# Designing a nanobody against a Mycobacteriales DUF2218 domain-containing protein

Target, the DUF2218 domain-containing protein: MTHTVESVAVVQLDRAARYGKQLVSHLGRRTGSDWSQDDGSGWIDLDGGRATVAVENDGLALRLEAPHEDLDRLENVLGGHLARFVAVPAFSVVWTRSDNTAGSRQQNA

Starting nanobody binder: QVQLVESGGGLVQAGGSLRLSCAASGSIVSIYSMGWYRQAPGKQRELVAAIFSDGYILYADSVKGRFTLSRDNAKNTVYLQMNSLKPEDTAVYYCNVQNYPEYWGQGTQVTVSS

Structure prediction before any mutation:
Amino acid sequence: MTHTVESVAVVQLDRAARYGKQLVSHLGRRTGSDWSQDDGSGWIDLDGGRATVAVENDGLALRLEAPHEDLDRLENVLGGHLARFVAVPAFSVVWTRSDNTAGSRQQNA
Amino acid sequence: QVQLVESGGGLVQAGGSLRLSCAASGSIVSIYSMGWYRQAPGKQRELVAAIFSDGYILYADSVKGRFTLSRDNAKNTVYLQMNSLKPEDTAVYYCNVQNYPEYWGQGTQVTVSS
């Protein structure tokens, strides 16, 4: 049926709307994106997959849909950029996948 | 402080149904991502289903079409309706607030007999 897998990460993060907008704008520059200030959410067209970034109460939810073989790469793109933008020691993004294979981790030193 | 109380487990024959409940303190369900996980003996805890603050629901591939997650914000309760149960669904089921991953209850046992 479908060969895409969903992967999600929820992070605690001050100023989540600012970082969410920054992430969406930066990564969507080539392939397309949109950020809705009123909804506190946006989407990013990533080659091979689609991401959603949404403000949660205490942070951000990152959602990714892509073929399994692309998940590690796209998780690292999305989570790695967020970690670099936040630039707080020990900040990490940990992914959980709908197929229950191990999601990746991106972490600042 | 966050408190989570799971209930609704039991023994059921294959093909049967159960409804699990997770009652949370305050308005945490409507504010935070909440999820159901399960752990069978000798296996790692795995995702079953999660609901996000915006209403989006993620299901593990193994339960799609059989399980339905819903939320009652007035009762601060998340429900997991489990239909077409299989012996492979036998596990202790836990709920968790994903923003506070250290809070796990005692869980509720679901046993599906053939």

All structures here are computed, and every effect on binding is a prediction rather than a measurement.

## 1. F52I+Y59Q

Problem: After F52I+Y59Q in the binder's CDR2 loop, does predicted binding go down?

Solution: Yes, it goes down, so the starting design remains the template, the best design so far and the base for the next candidate. Binder F52 rests against target V8, V10 and A61, whereas isoleucine reaches only V8. Binder position 59 grazes the target either way. Reduced hydrophobic coverage is a likely cause, though the substitutions are not tested separately.

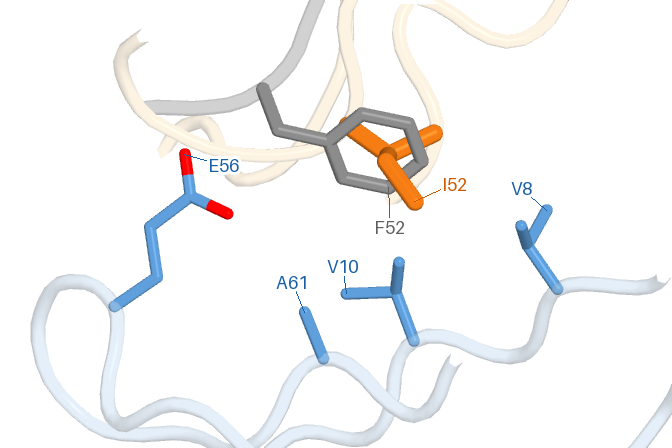
F52I near target V8, V10, E56 and A61, with the old side chain gray, the new one orange and target residues blue. Only one of the repeated predictions is pictured each time, with dashes for its possible hydrogen bonds; only those that persist from model to model count as bonds in the text.

## 2. F52Y+Y59W

Problem: Does F52Y+Y59W leave predicted binding unchanged?

Solution: No, it falls sharply. The candidate has no reliable bound arrangement to inspect. Tyrosine may push a polar hydroxyl into the nonpolar patch of target V8, V10 and A61, or tryptophan may crowd the interface edge.

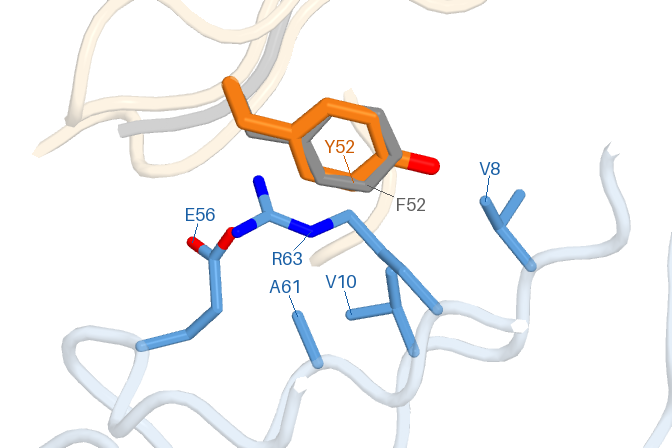
F52Y laid onto the template's pose, with target V8, V10, E56, A61 and R63.

## 3. Y56N

Problem: Is Y56N in CDR2 predicted to strengthen or weaken binding?

Solution: It is predicted to weaken it greatly. Binder Y56 hydrogen-bonds to target E6 and lies against target R63. The candidate cannot be placed with confidence, perhaps because asparagine is too short to do both jobs.

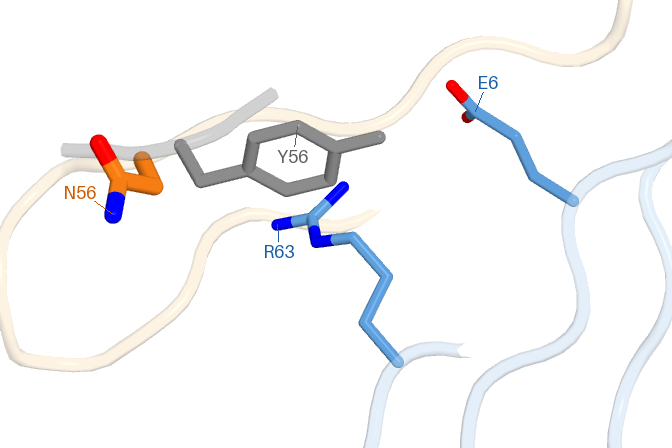
Y56N beside target E6 and R63.

## 4. S53Y

Problem: With S53Y in CDR2, does predicted binding drop?

Solution: Yes, steeply. Binder S53 hydrogen-bonds to target E56, and no dependable complex emerges with tyrosine. Both side chains carry a hydroxyl, but tyrosine holds it beyond a large ring that probably does not fit.

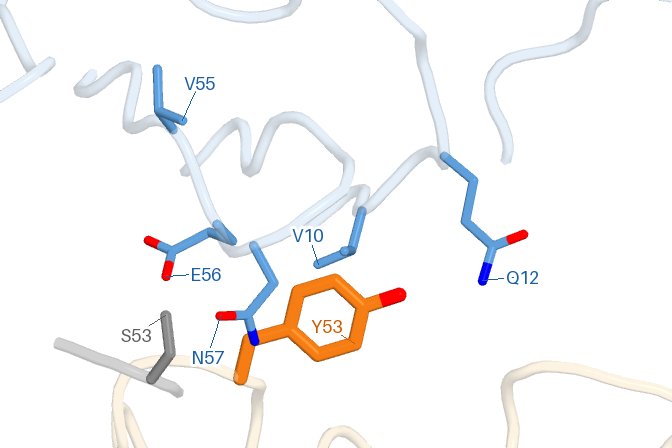
S53Y with target V10, Q12, V55, E56 and N57.

## 5. S33A

Problem: Does S33A in CDR1 leave modeled binding as it is?

Solution: No, it goes down. Alanine lacks the hydroxyl through which binder S33 bonds to target E56, and it finds no steady partner. Binder Y32, D54 and L58 gain packing against target V10, E56 and S98, respectively, but this apparently does not repay the lost hydrogen bond.

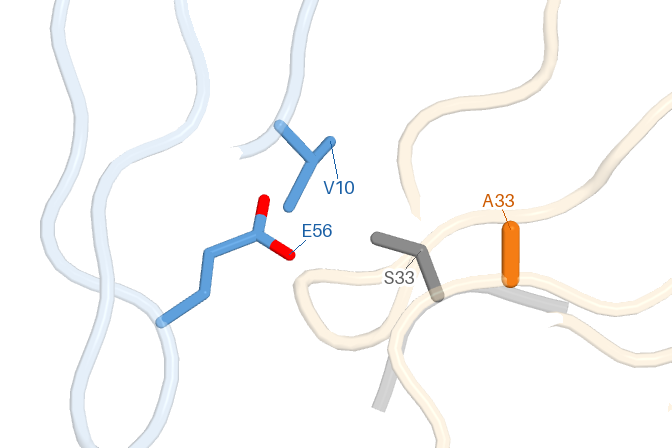
S33A beside target V10 and E56.

## 6. L58F+Y100R

Problem: Is L58F+Y100R, spanning CDR2 and CDR3, expected to strengthen or weaken binding?

Solution: It is expected to strengthen it greatly, and this candidate becomes the template. Binder F58 keeps leucine's contacts with target E6 and V8, and its broader ring also reaches target R97 and S98. Binder Y100 only brushes target Q12 and D58, whereas arginine packs against and hydrogen-bonds to the former and forms a salt bridge with the latter.

Elsewhere, binder S33 gains a backbone hydrogen bond to target E56, and binder E46 replaces L47 in bonding to target N100. Binder F52 loses target V10, and binder K64 loses its salt bridge to target E6. Wider packing and the new charge pair may both help, but their shares are unknown.

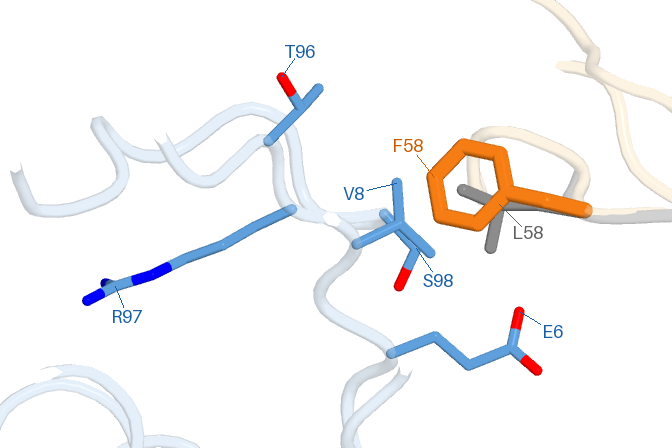
L58F with target E6, V8, T96, R97 and S98.

## 7. Q98K

Problem: After Q98K in CDR3, does computed binding decline?

Solution: Yes, by a wide margin. Binder Q98 leans on target V10, while the lysine candidate has no trustworthy pose. A charge may be costly beside this hydrophobic residue.

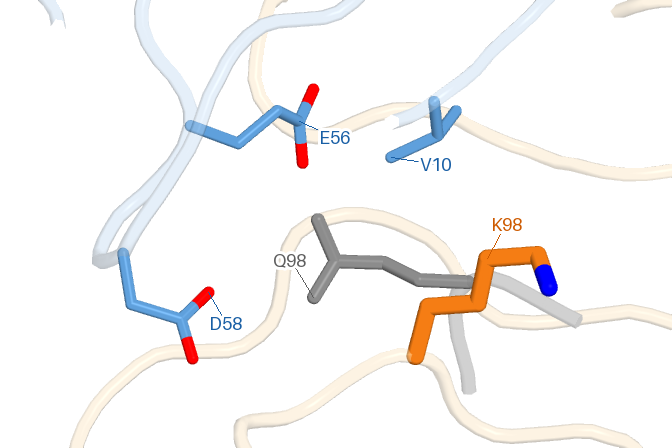
Q98K laid onto the template's pose, with target V10, E56 and D58.

## 8. S53D

Problem: Is predicted binding unchanged by S53D?

Solution: No, it is far weaker. Binder S53 holds target E56 through both backbone and side-chain hydrogen bonds. Aspartate yields no convincing complex, plausibly because it is larger and sets one negative charge against another.

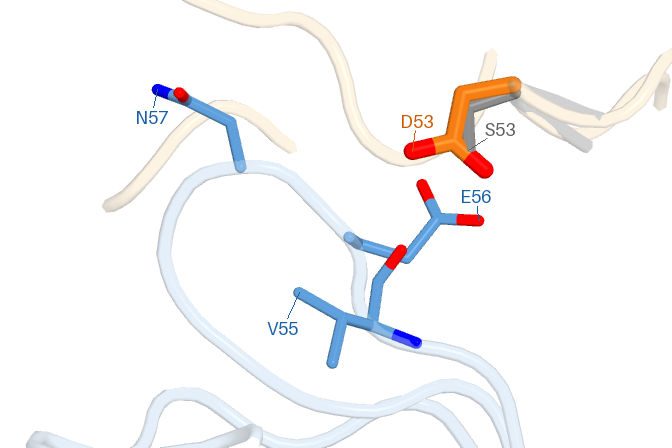
S53D laid onto the template's pose, with target V55, E56 and N57.

## 9. Y56D+Y59K

Problem: Is Y56D+Y59K predicted to tighten or loosen binding?

Solution: It is predicted to loosen it severely, and the pose is uncertain. Aspartate removes the ring lying against target R63 and may repel target E6. That fits the Y56N result, although replacing the binder's peripheral Y59 could also contribute.

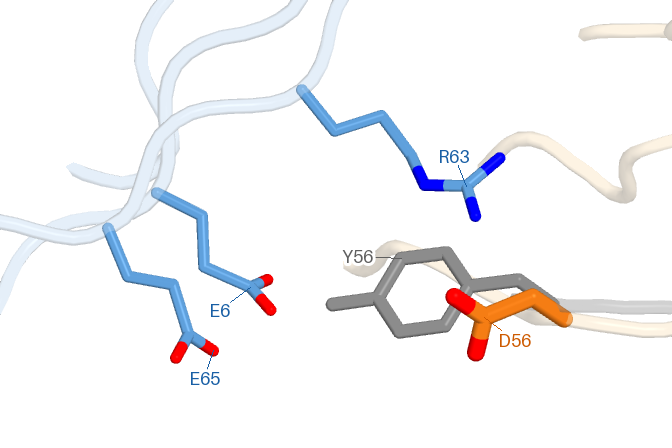
Y56D laid onto the template's pose, with target E6, R63 and E65.

## 10. Q98M

Problem: With Q98M, does predicted binding go down?

Solution: No, it goes up instead, and Q98M joins the template. Like glutamine, methionine touches target V10, but its nonpolar side chain probably suits valine better than an amide or lysine's charge does. Binder F52 also regains target V10, while binder S53 and Y56 add packing against target E56 and E6, respectively.

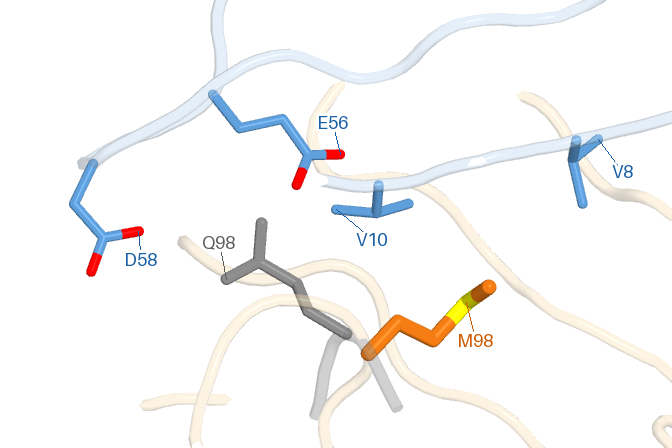
Q98M with target V8, V10, E56 and D58.

## 11. S53Y+Y56Q

Problem: Does S53Y+Y56Q leave computed binding level?

Solution: No, it drops heavily, with no reliable placement. The pair replaces the binder's hydrogen-bond partners for target E56 and E6. S53Y is already very damaging alone on an earlier template, so glutamine's own effect is unclear.

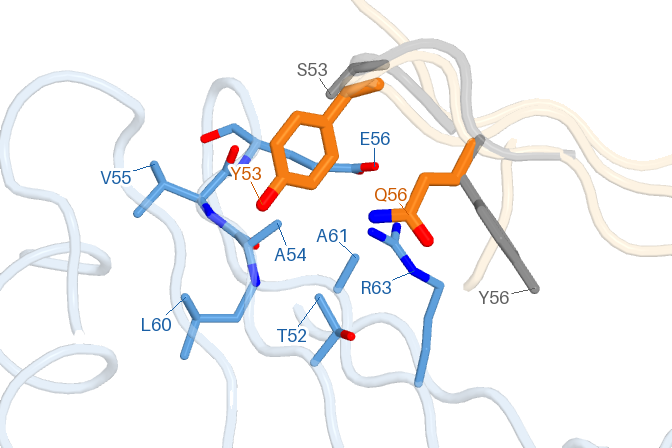
S53Y+Y56Q laid onto the template's pose, with target residues including A54, E56, A61 and R63.

## 12. S33T+Y59F

Problem: Is S33T+Y59F predicted to strengthen or weaken binding?

Solution: It is predicted to strengthen it, and both substitutions enter the template. Binder T33 keeps serine's hydroxyl bond to target E56 and also makes a backbone hydrogen bond with it. Binder F59, like tyrosine, only skims the target, and binder N99 gains a hydrogen bond to the backbone of target V10. Threonine's branch may steady the loop, but neither substitution can take sole credit.

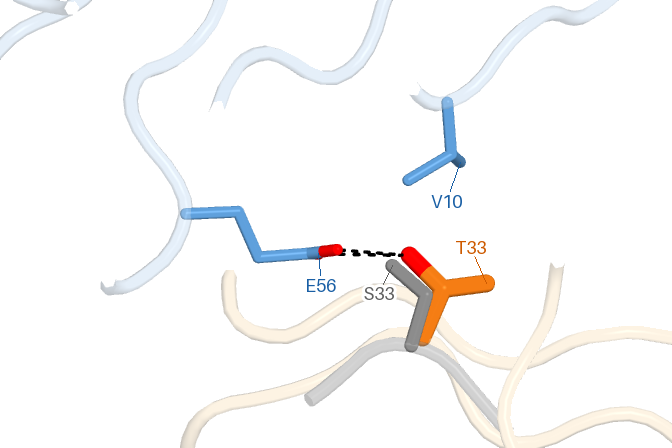
S33T beside target V10 and E56.

## 13. F52L

Problem: After F52L, does modeled binding fall?

Solution: Yes, it falls. In this template binder F52 contacts target V8, A61 and R63, and leucine retains only A61. Binder D54 also loses its salt bridge to target R63, and binder F58 loses target R97. The ring seems both to fill this patch and to position its neighbors.

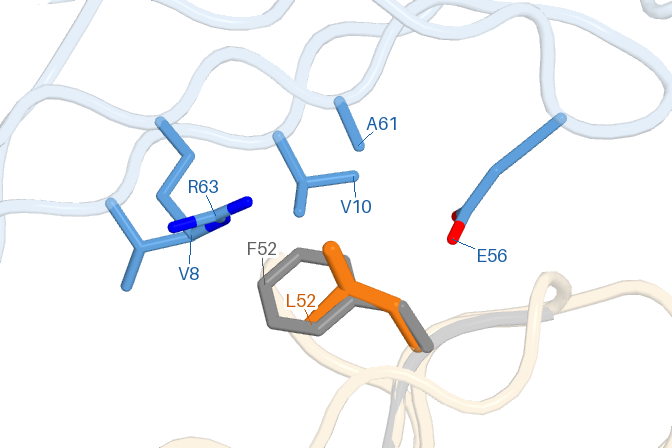
F52L with target V8, V10, E56, A61 and R63.

## 14. T33D+F59L

Problem: Does predicted binding hold steady with T33D+F59L?

Solution: No, it plunges, and no credible pose emerges. Binder F59 has little contact to lose, so the likelier cause is aspartate repelling target E56 where threonine bonds to it. The pairing leaves that unproven.

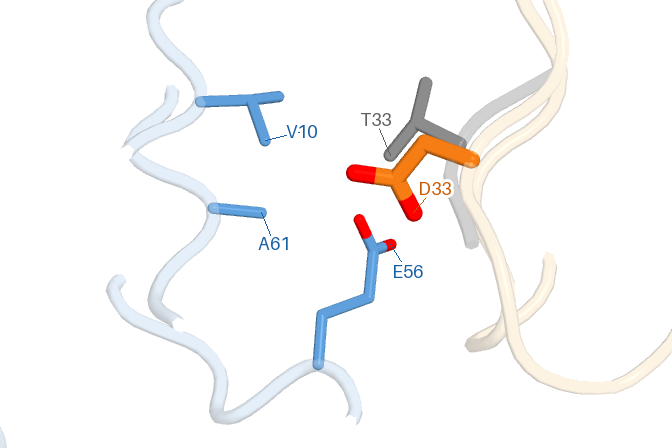
T33D laid onto the template's pose, with target V10, E56 and A61.

## 15. Y32R+T33I

Problem: Is Y32R+T33I in CDR1 expected to raise or lower affinity?

Solution: It is expected to lower it greatly. Binder R32 still touches target N57 but lacks tyrosine's hydrogen bond to it. Binder I33 trades threonine's hydrogen bonds for packing against target V10 and E56. Binder N99 loses its bond to target V10, and binder S53 and R100 lose packing against target E56 and Q12, respectively. Simple contact appears to be a poor replacement for these polar bonds.

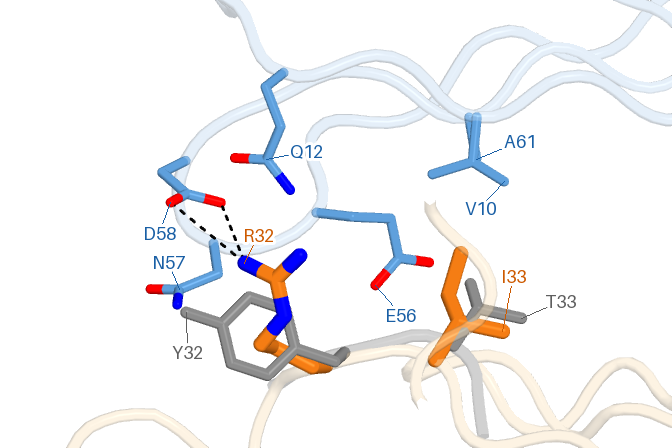
Y32R+T33I with target V10, Q12, E56, N57, D58 and A61.

## 16. I31H

Problem: With I31H in CDR1, does predicted binding decrease?

Solution: No, it stays about level, and the template keeps I31. Both side chains rest against target N57. The candidate adds a backbone-to-backbone hydrogen bond there, and the contacts do not explain why this brings no clear gain.

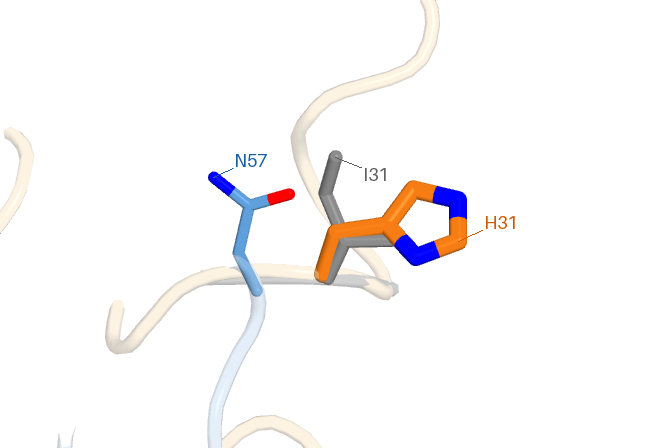
I31H beside target N57.

## 17. T33L+F59Q

Problem: Does T33L+F59Q leave modeled binding unchanged?

Solution: No, it becomes much weaker. Binder L33 touches target V10 but gives up the bonds to target E56, while binder position 59 stays marginal. Binder I31 loses its packing and Y32 its hydrogen bond with target N57. Target E56 also loses packing from binder S53 and now lies near the like charge of binder D54. Leucine plausibly disrupts this polar network, though F59Q may share the blame.

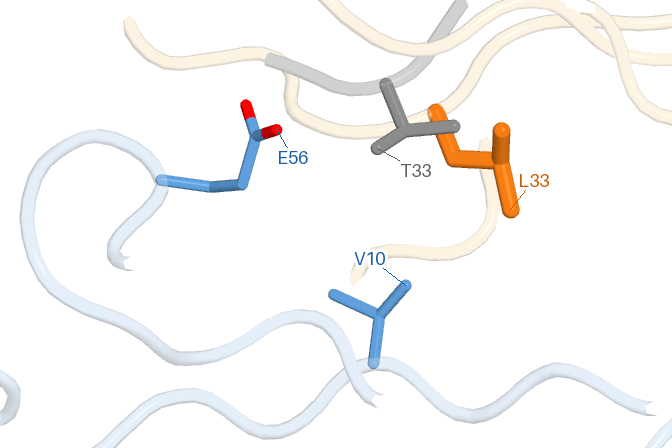
T33L beside target V10 and E56.

## 18. T33K

Problem: Is T33K predicted to strengthen or weaken binding?

Solution: It is predicted to weaken it drastically, leaving no well-defined complex. Lysine could in principle pair with target E56, but it is probably too long for the space where threonine bonds at close range.

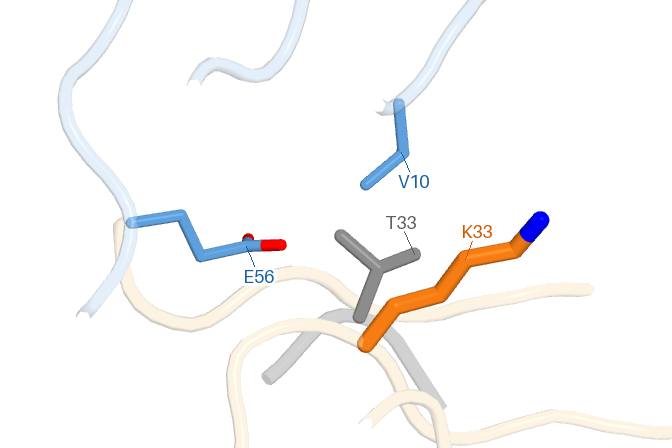
T33K laid onto the template's pose, with target V10 and E56.

## 19. T33R+D54W

Problem: After T33R+D54W, does predicted binding go down?

Solution: Yes, far down, and the binder's placement is unresolved. Arginine removes the hydroxyl that bonds to target E56, and tryptophan removes the CDR2 charge that pairs with target R63. Either loss, or the added bulk, could be responsible.

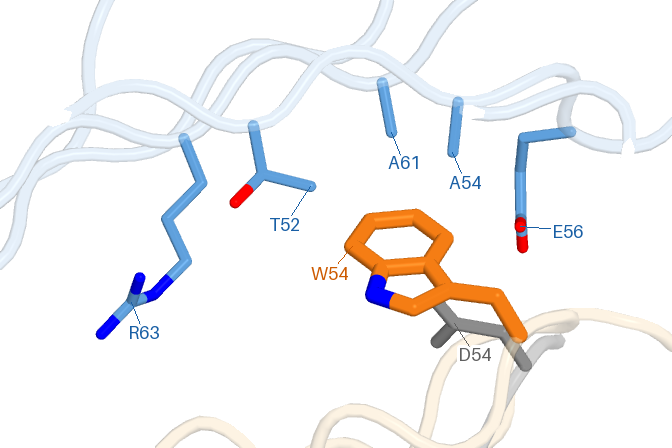
D54W with target T52, A54, E56, A61 and R63.

## What the predictions favor

The best design overall is candidate 12. It carries S33T+L58F+Y59F+Q98M+Y100R, has a confidently modeled interface and is predicted to bind far better than the start.

Final binder: QVQLVESGGGLVQAGGSLRLSCAASGSIVSIYTMGWYRQAPGKQRELVAAIFSDGYIFFADSVKGRFTLSRDNAKNTVYLQMNSLKPEDTAVYYCNVMNRPEYWGQGTQVTVSS

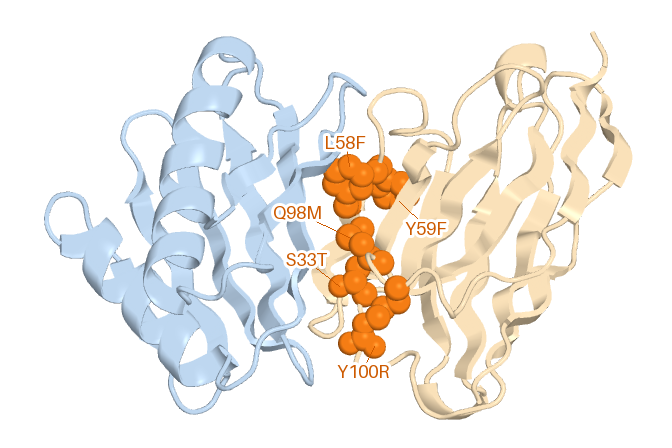
The final complex, with the target pale blue, the binder pale orange and side chains that differ from the start as orange spheres.

The predictions favor small hydroxyl-bearing side chains facing target E56, supplied by binder T33 and S53. Beside them, binder I31 and Y32 cover target N57, and histidine serves about as well at position 31.

Around target V8, V10 and A61, they favor nonpolar coverage from binder F52 and M98, with F58 extending toward target R97 and S98. Binder Y56 offers a hydroxyl to target E6 and a ring to target R63. Opposite charges pair binder D54 with target R63 and binder R100 with target D58. The gains from binder F58 and R100 are seen only together, as are those from T33 and the peripheral F59. Binder framework residues E46, L47 and D61 meet the target stretch from T96 to N100, but their preferences are untested.

In the binder, the predictions argue against bulk, charge or loss of the hydroxyl at positions 33 and 53, against removing the rings at 52 and 56, and against lysine at 98.